Shaping a Minibinder Against a DUF2203 Protein

An aspartate, lying directly beside an arginine on a helix, marked the binding site on this target, a DUF2203 domain-containing protein from Planctomycetota. Nonpolar side chains and further charges lay nearby. Every structure and outcome described here was computed, and none was confirmed by experiment.

Target sequence: MGSEKDASDSQSAEKQFTVDSANKTLPLVRAIVRDIVELYRDVSERKSRLEGLRKRRGKSSQSQDDPYREEVEQIQQDLDKDVAKLQGFVDELNDIGIELKDPAVGLVDFPTQMDGKTAFLCWQLGETEVQFWHTVEAGYANKEPLTTRPTDHAV

Starting binder, 74 residues: QSSRKITEKERAEIVRERLRKHIPDYSEQRIESFIRDAEGITDLASLERFIELVIEAKEFGGLSLSEREKEAQQ

Folding the sequences together gives this model.
């Protein structure tokens, strides 16, 4: 019977990766992560500029009928839309079982098992393939290279 | 003649059409990001291979570990 497939928790809780399966997802993951990095940078820059603009214009507390209030509110609404869009990209990663760790550089973790223990394969935007891993305890700062890949056998 | 290079417009349309057919729930933003990743592919065979890899990446992202082991046993 072993075909009682797709219990709702098995897909999410058991989305574990091997090195090979993580690398096979990279055409999709790279596209998502690049969108994240680019939008994150743009949103961060626009937020900083808008905050500076509000300090200069909001001194008298935008009191009565500032005729430019609607324009500033529109800019804020556009930023809010882009923040929601960014969250949508993050949700795409989470849907395939991948965790975003650093949106500024595009660092993600793939859940995996090493010697029967939970670990993470890590990848950063710009890397051709998955090359590092770390344990839950060690964290990314103490990542180790994948030195036991089986692809080195000649045929 | 059949070895001519694919134009940029042709490439974008092929990628969009194929991905919408096989992965209909992708957003336009996601499809456009794949069109951008396909930049520089100038022949149809290479483009079709790229599209196949994207489709496989989506399917692999949905598989559990046991499903991946079953696929490897074939």

The binder's second helix faced target Asp35 and its neighbors, its third lay against the stretch from target Ser21 to Leu28, and its fourth reached a target loop. Each step made replacements in the template, meaning the best design so far. Residues belong to the binder unless marked as the target's.

The first step put glutamate in place of Asp37, which formed a salt bridge with target Arg34, and valine in place of Glu56, which had no steady target contact. The pair was predicted to be unfavorable for binding. No reliable pose emerged, so neither replacement could be singled out, and the template stood.

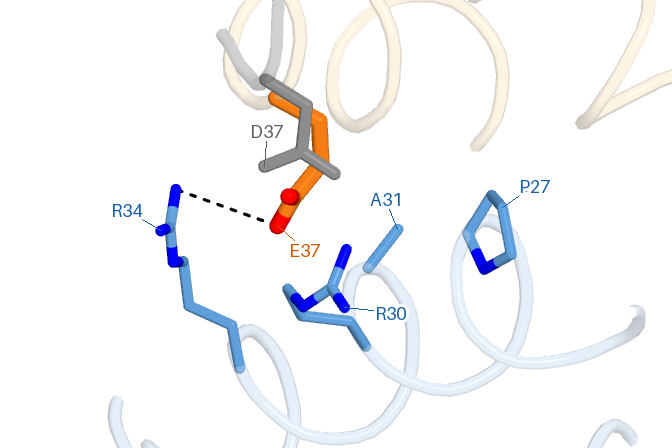
Glutamate in place of Asp37 near target Pro27, Arg30, Ala31 and Arg34, with the old side chain gray, the new one orange and target residues blue. In every panel, a dashed line is a polar contact in that particular model; only those that persist from model to model count as bonds in the text.

Next came glutamate in place of Arg49, a third-helix residue without a lasting hold on the target. Versus the template, this variant was predicted to be about an equally good binder, and it was not kept. Position 49 stayed out of contact, which may explain why a charge reversal mattered so little. Elsewhere, Leu65 settled against target Ala13, Glu14 and Gln16, while Arg68 lost its hydrogen bond to the target Gln16 backbone.

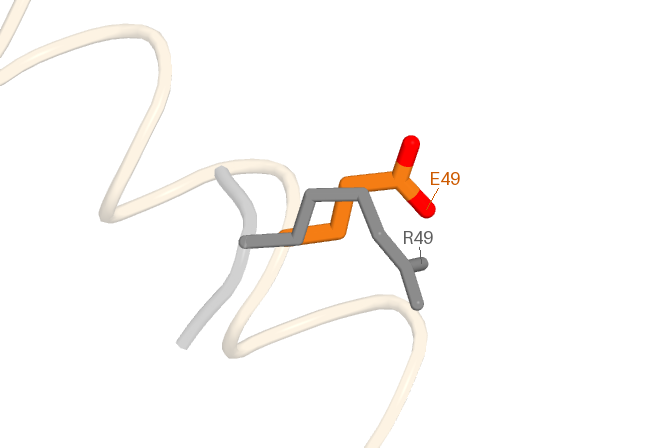
Glutamate in place of Arg49, with no target residue near enough to draw.

Glutamate in place of Asp37, the partner of target Arg34, was then combined with glutamate in place of Leu65, which grazed target Glu14 and Gln16. Against the template, the variant lost on predicted affinity. Glu37 formed salt bridges with target Arg30 and Arg34 and leaned on target Ala31, but Glu65 only brushed target Gln16, and Gln29 lost its hydrogen bond to target Asp35. An acid near target Glu14 may have been unwelcome, though its effect was not isolated.

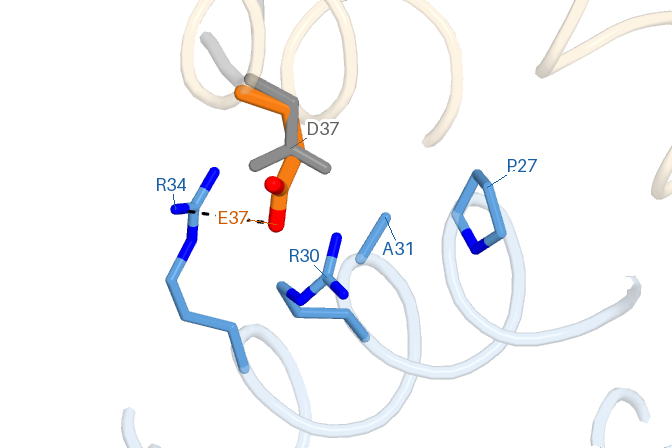
Glutamate in place of Asp37, beside target Pro27, Arg30, Ala31 and Arg34.

The fourth step placed tyrosine in place of Arg30 and methionine in place of Ser33. The arginine formed salt bridges with target Asp35 and Glu92, hydrogen-bonded to the backbone of target Ala31 and rested on target Ile32; the serine skimmed target Ala31, Arg34 and Asp35. The variant showed far poorer predicted binding and had no dependable pose. Lost charge pairing and added bulk were both plausible causes.

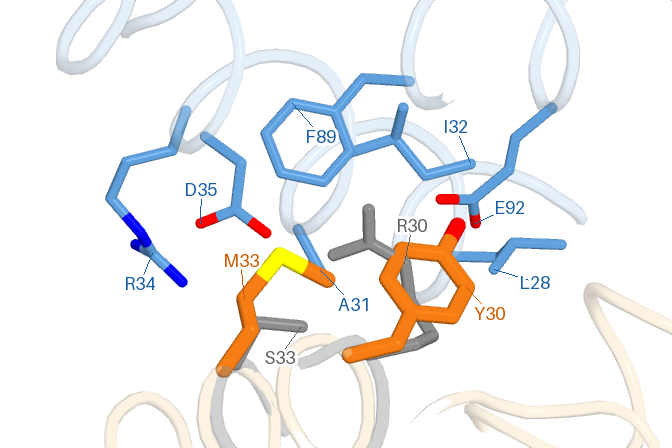
Tyrosine in place of Arg30 and methionine in place of Ser33, overlaid on the earlier pose near target Ala31, Asp35 and Glu92.

Valine in place of Arg30, which bridged target Asp35 and Glu92, came with proline in place of Arg36, which paired with target Glu38 but sat near the like charge of target Arg34. This variant was expected to bind far less strongly. It could not be placed with confidence. Both replacements removed a positive charge, and proline, lacking an amide hydrogen, may also have disturbed the second helix.

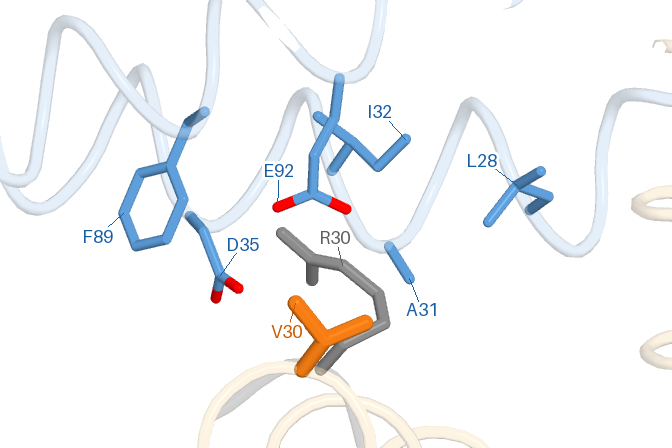
Valine in place of Arg30, overlaid on the earlier pose near target Ile32, Asp35 and Glu92.

Isoleucine in place of Arg30 then changed only the residue lying over target Ile32 and between the two acids. For predicted binding, the replacement was very harmful, and the pose became uncertain. Isoleucine offers a nonpolar surface but has neither the reach nor the charge to engage target Asp35 and Glu92. Tyrosine and valine also lacked that charge, suggesting a common cause.

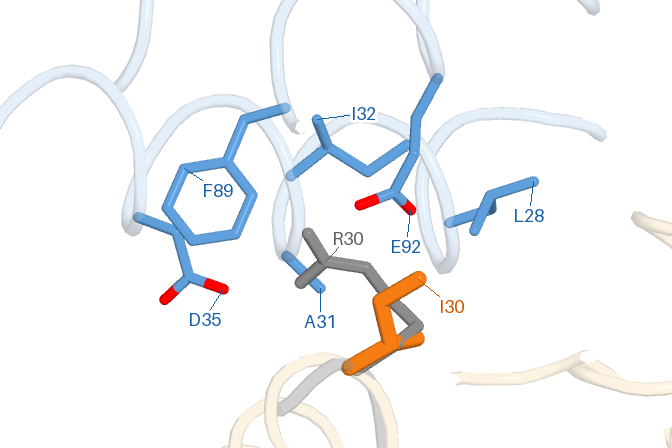
Isoleucine in place of Arg30, overlaid on the earlier pose near target Ile32, Asp35 and Glu92.

The seventh step used asparagine in place of Ser33, lightly touching target Ala31, Arg34 and Asp35, and lysine in place of Arg36, the partner of target Glu38. The computed effect was strongly unfavorable. No trustworthy pose was found, although the charge was preserved. Position 33 may have had little spare room, or lysine may have been a poor substitute for the broad guanidinium group.

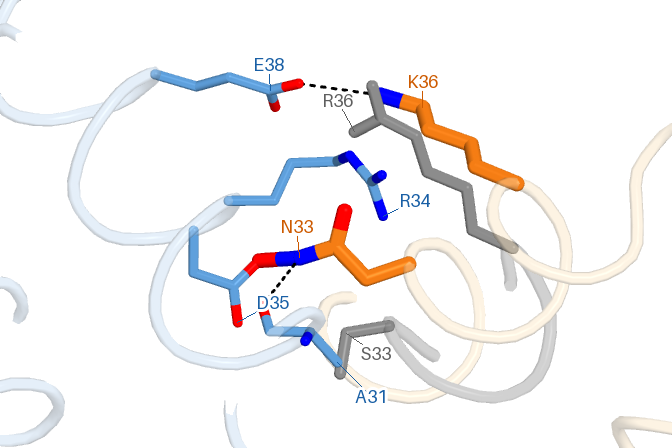
Asparagine in place of Ser33 and lysine in place of Arg36, near target Ala31, Arg34, Asp35 and Glu38.

Asparagine in place of Ala57, which nestled against target Thr25 and Pro27, was paired with alanine in place of Gly62, a loop residue with no steady target contact. Versus the template, the variant was predicted to be much the weaker binder. Its position on the target was unresolved. A larger polar group may have fitted badly at 57, or the loop may have needed glycine's flexibility.

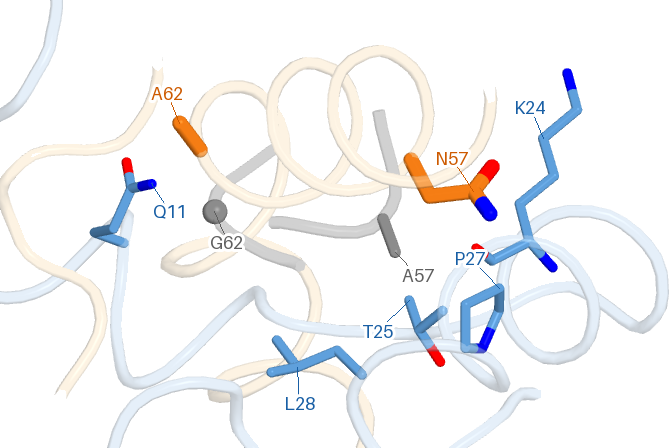
Asparagine in place of Ala57 and alanine in place of Gly62, overlaid on the earlier pose near target Thr25, Pro27 and Leu28.

The ninth step introduced glutamine in place of Lys58, which lay against target Leu28. The variant lost heavily to the template on predicted affinity. Without a reliable pose, the reason remained open. Lysine's flexible hydrocarbon stem may have covered the leucine better than the shorter glutamine could.

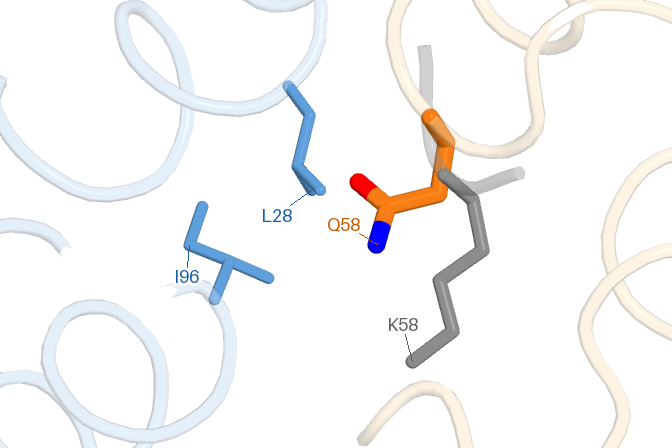
Glutamine in place of Lys58, overlaid on the earlier pose near target Leu28 and Ile96.

Tryptophan in place of Gln29 altered a residue that hydrogen-bonded to target Asp35 and Lys85 and rested against target Lys85 and Phe89. The variant showed poorer predicted binding. Tryptophan kept only the contact with target Phe89, so aromatic packing apparently did not repay the lost hydrogen bonds.

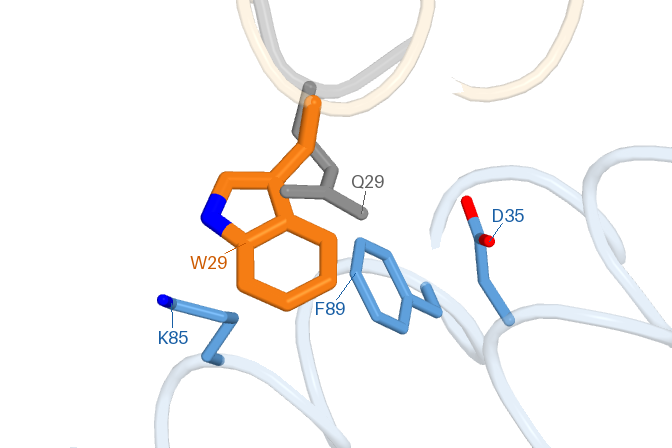
Tryptophan in place of Gln29, near target Asp35, Lys85 and Phe89.

Asparagine in place of Gln29 and glutamine in place of Arg30 then changed both of the residues bonded to target Asp35. The variant was predicted to bind far less strongly. No credible pose remained. Both side chains were still polar but shorter, and position 30 was again uncharged, suggesting that polarity alone was insufficient.

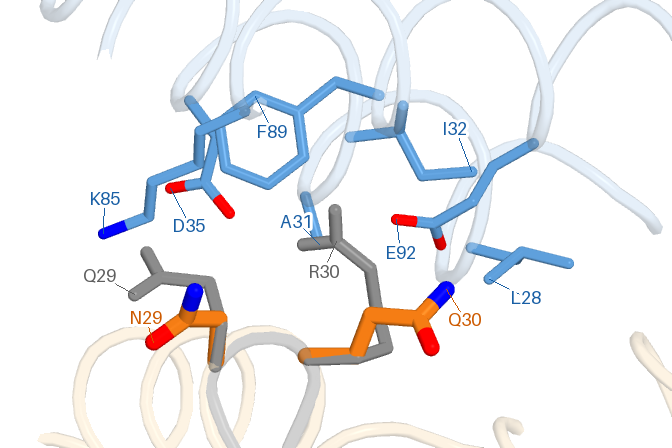
Asparagine in place of Gln29 and glutamine in place of Arg30, overlaid on the earlier pose near target Asp35, Lys85 and Glu92.

The twelfth step combined methionine in place of Tyr26, a loop residue grazing target Leu28, with glutamate in place of Asp37, salt-bridged to target Arg34. For predicted binding, the pair was beneficial, and the variant became the template. Met26 made no steady contact, while Glu37 kept the bridge and added packing on target Ala31. Arg36 switched from target Glu38 to Asp35, and Leu65 settled on target Glu14. Glutamate's extra reach may have helped, but it had also appeared in two weaker variants, so the credit belonged to the pair.

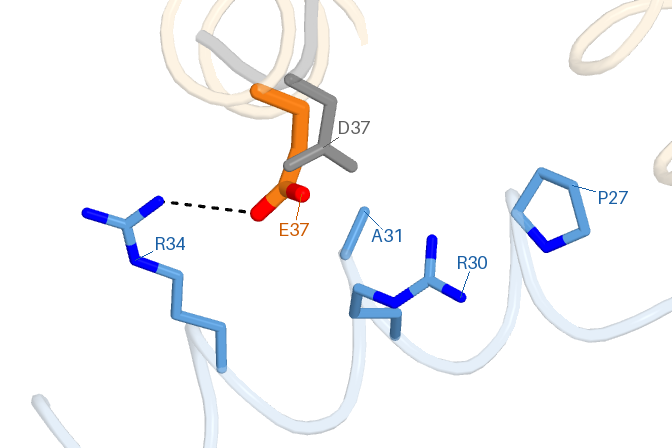
Glutamate in place of Asp37, shown with target Pro27, Arg30, Ala31 and Arg34.

Proline in place of Phe34, which covered target Leu28 and Ala31, accompanied glutamate in place of Arg68. In this template Arg68 lay on target Phe17, hydrogen-bonded to the target Ile96 backbone and sat near the like charge of target Lys15. The modelled effect on binding was strongly unfavorable, with no reliable pose. Proline may have distorted the second helix, and glutamate could not donate the arginine's hydrogen bond.

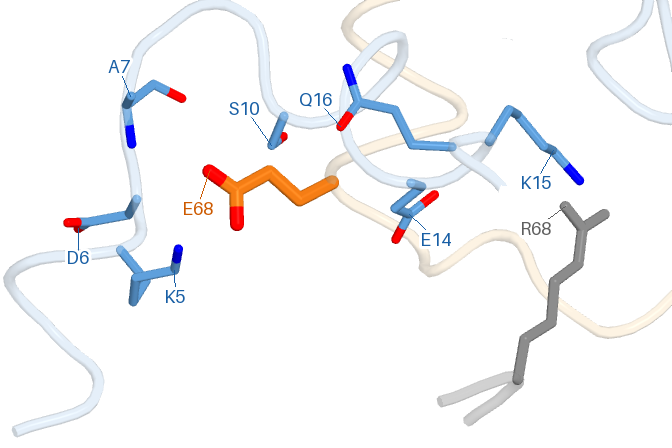
Glutamate in place of Arg68, overlaid on the earlier pose near target Glu14, Lys15 and Gln16.

Tyrosine in place of Ser33, just touching target Ala31 and Asp35, was tried with lysine in place of Leu65, which lay along target Ala13, Glu14 and Gln16 and shared a backbone hydrogen bond with that glutamate. The variant was predicted to be a far weaker binder than the template. Its pose was indeterminate. Every enlargement of Ser33 had now accompanied a large loss, consistent with crowding, although none was tested alone.

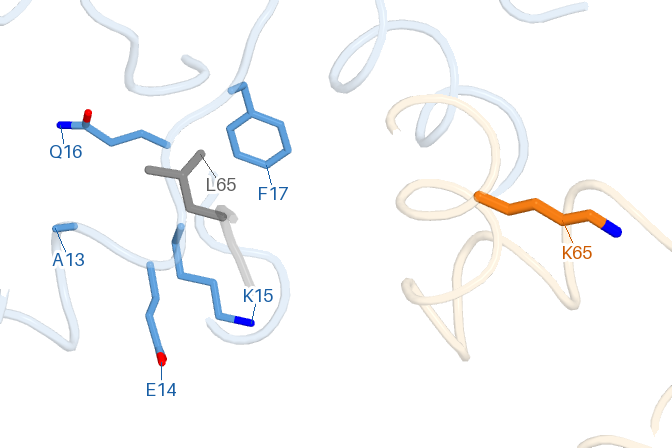
Lysine in place of Leu65, overlaid on the earlier pose near target Ala13, Glu14 and Gln16.

The fifteenth step put glutamate in place of Arg49 and leucine in place of Ala72; neither old residue held the target steadily. Against the template, the variant won on predicted affinity and was carried forward. Neither new residue made steady contact, and Leu65 lost its packing on target Glu14, so the contacts did not explain the gain. Glu49 alone had been neutral, but on an earlier template, which left the role of Leu72 unproven.

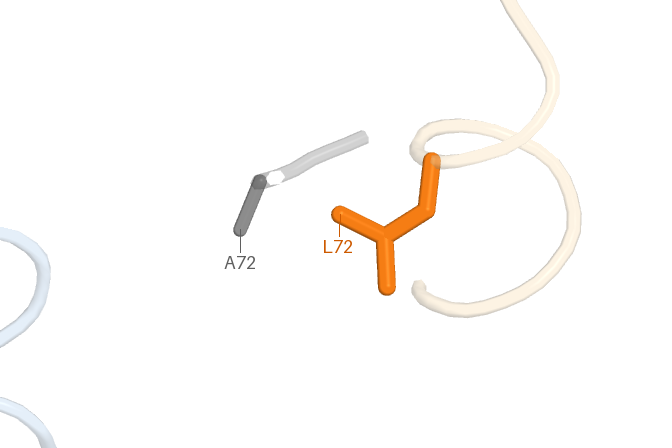
Leucine in place of Ala72, with the old binder overlaid on the new pose and no target residue near enough to draw.

Leucine in place of Val54 and arginine in place of Lys58 enlarged residues that now only brushed target Pro27 and Leu28, respectively. The variant showed far poorer predicted binding. Both new side chains packed against those neighbors, but Gln29 lost its hydrogen bond to target Lys85, and Glu71 its salt bridge with target Lys24. The added bulk may have shifted the binder at the expense of polar contacts.

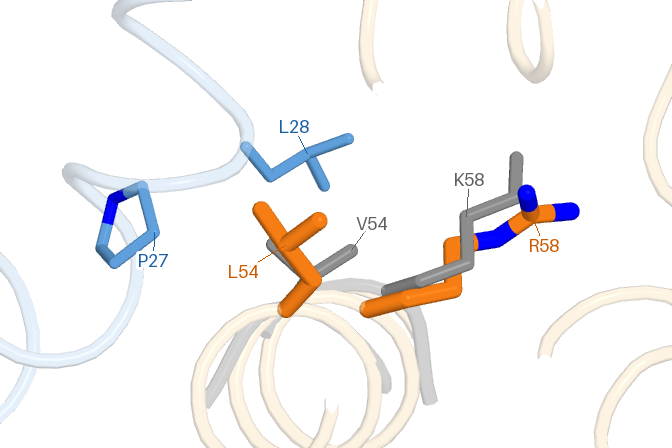
Leucine in place of Val54 and arginine in place of Lys58, near target Pro27 and Leu28.

Valine in place of Phe34 shrank the side chain that rested on target Leu28 and Ala31. The variant was predicted to bind more strongly and became the template. Valine touched those residues only lightly, but Arg30 now reached target Leu28, Glu37 gained a salt bridge with target Arg30, and Phe50 met target Pro27. Ala57 left target Pro27, and Phe60 left target Ser21 and Lys24. Removing the ring apparently let the helices reseat, with the intact helical backbone that proline might not have allowed.

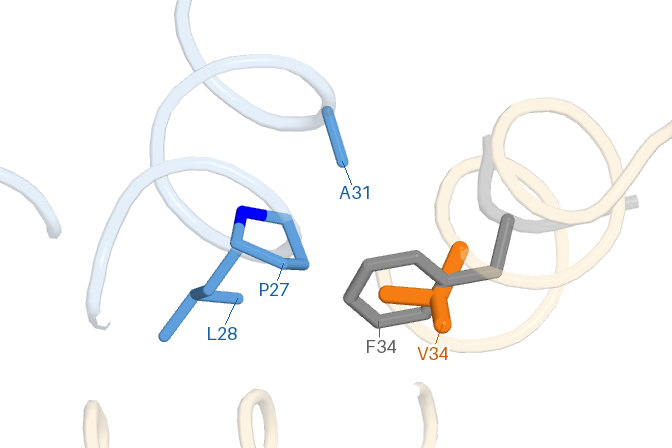
Valine in place of Phe34, near target Pro27, Leu28 and Ala31.

This variant was the best overall, with a confidently modelled interface and far better predicted binding than the start. It carried Met26, Val34, Glu37, Glu49 and Leu72.

Final binder: QSSRKITEKERAEIVRERLRKHIPDMSEQRIESVIREAEGITDLASLEEFIELVIEAKEFGGLSLSEREKELQQ

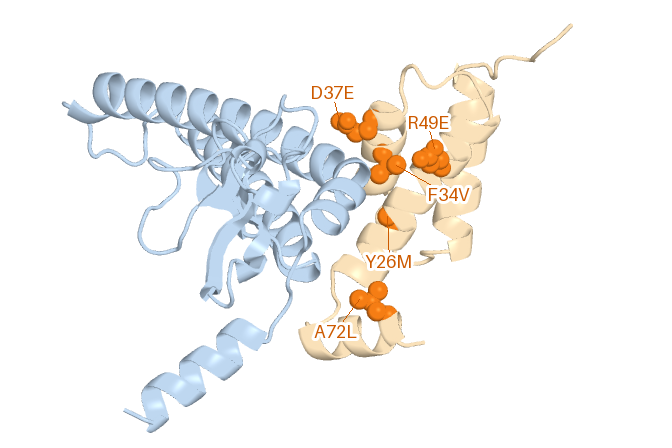
The final complex, with the target pale blue, the binder pale orange and side chains that differ from the start as orange spheres.

The predictions favored a polar network around target Asp35. Arginine at binder position 30, bridging target Asp35 and Glu92, had the clearest support. Beside it, Gln29 hydrogen-bonded to target Asp35 and rested on target Phe89, the small Ser33 also bonded to target Asp35, and Arg36 paired with target Asp35 and Glu38. Glutamate at 37 complemented target Arg30 and Arg34.

Over the patch formed by target Lys24, Thr25, Pro27 and Leu28, the predictions favored nonpolar packing from Phe50, Leu53, Val54 and Ala57, with valine preferred to phenylalanine at 34 and lysine retained at 58. Leu65 supplied a contact with target Gln16. They disfavored uncharged residues at 30, tryptophan at 29 and glutamine at 58. On the weaker evidence of paired replacements, they also disfavored proline in the second helix, larger side chains at 33, 54 or 57, and charges at 65.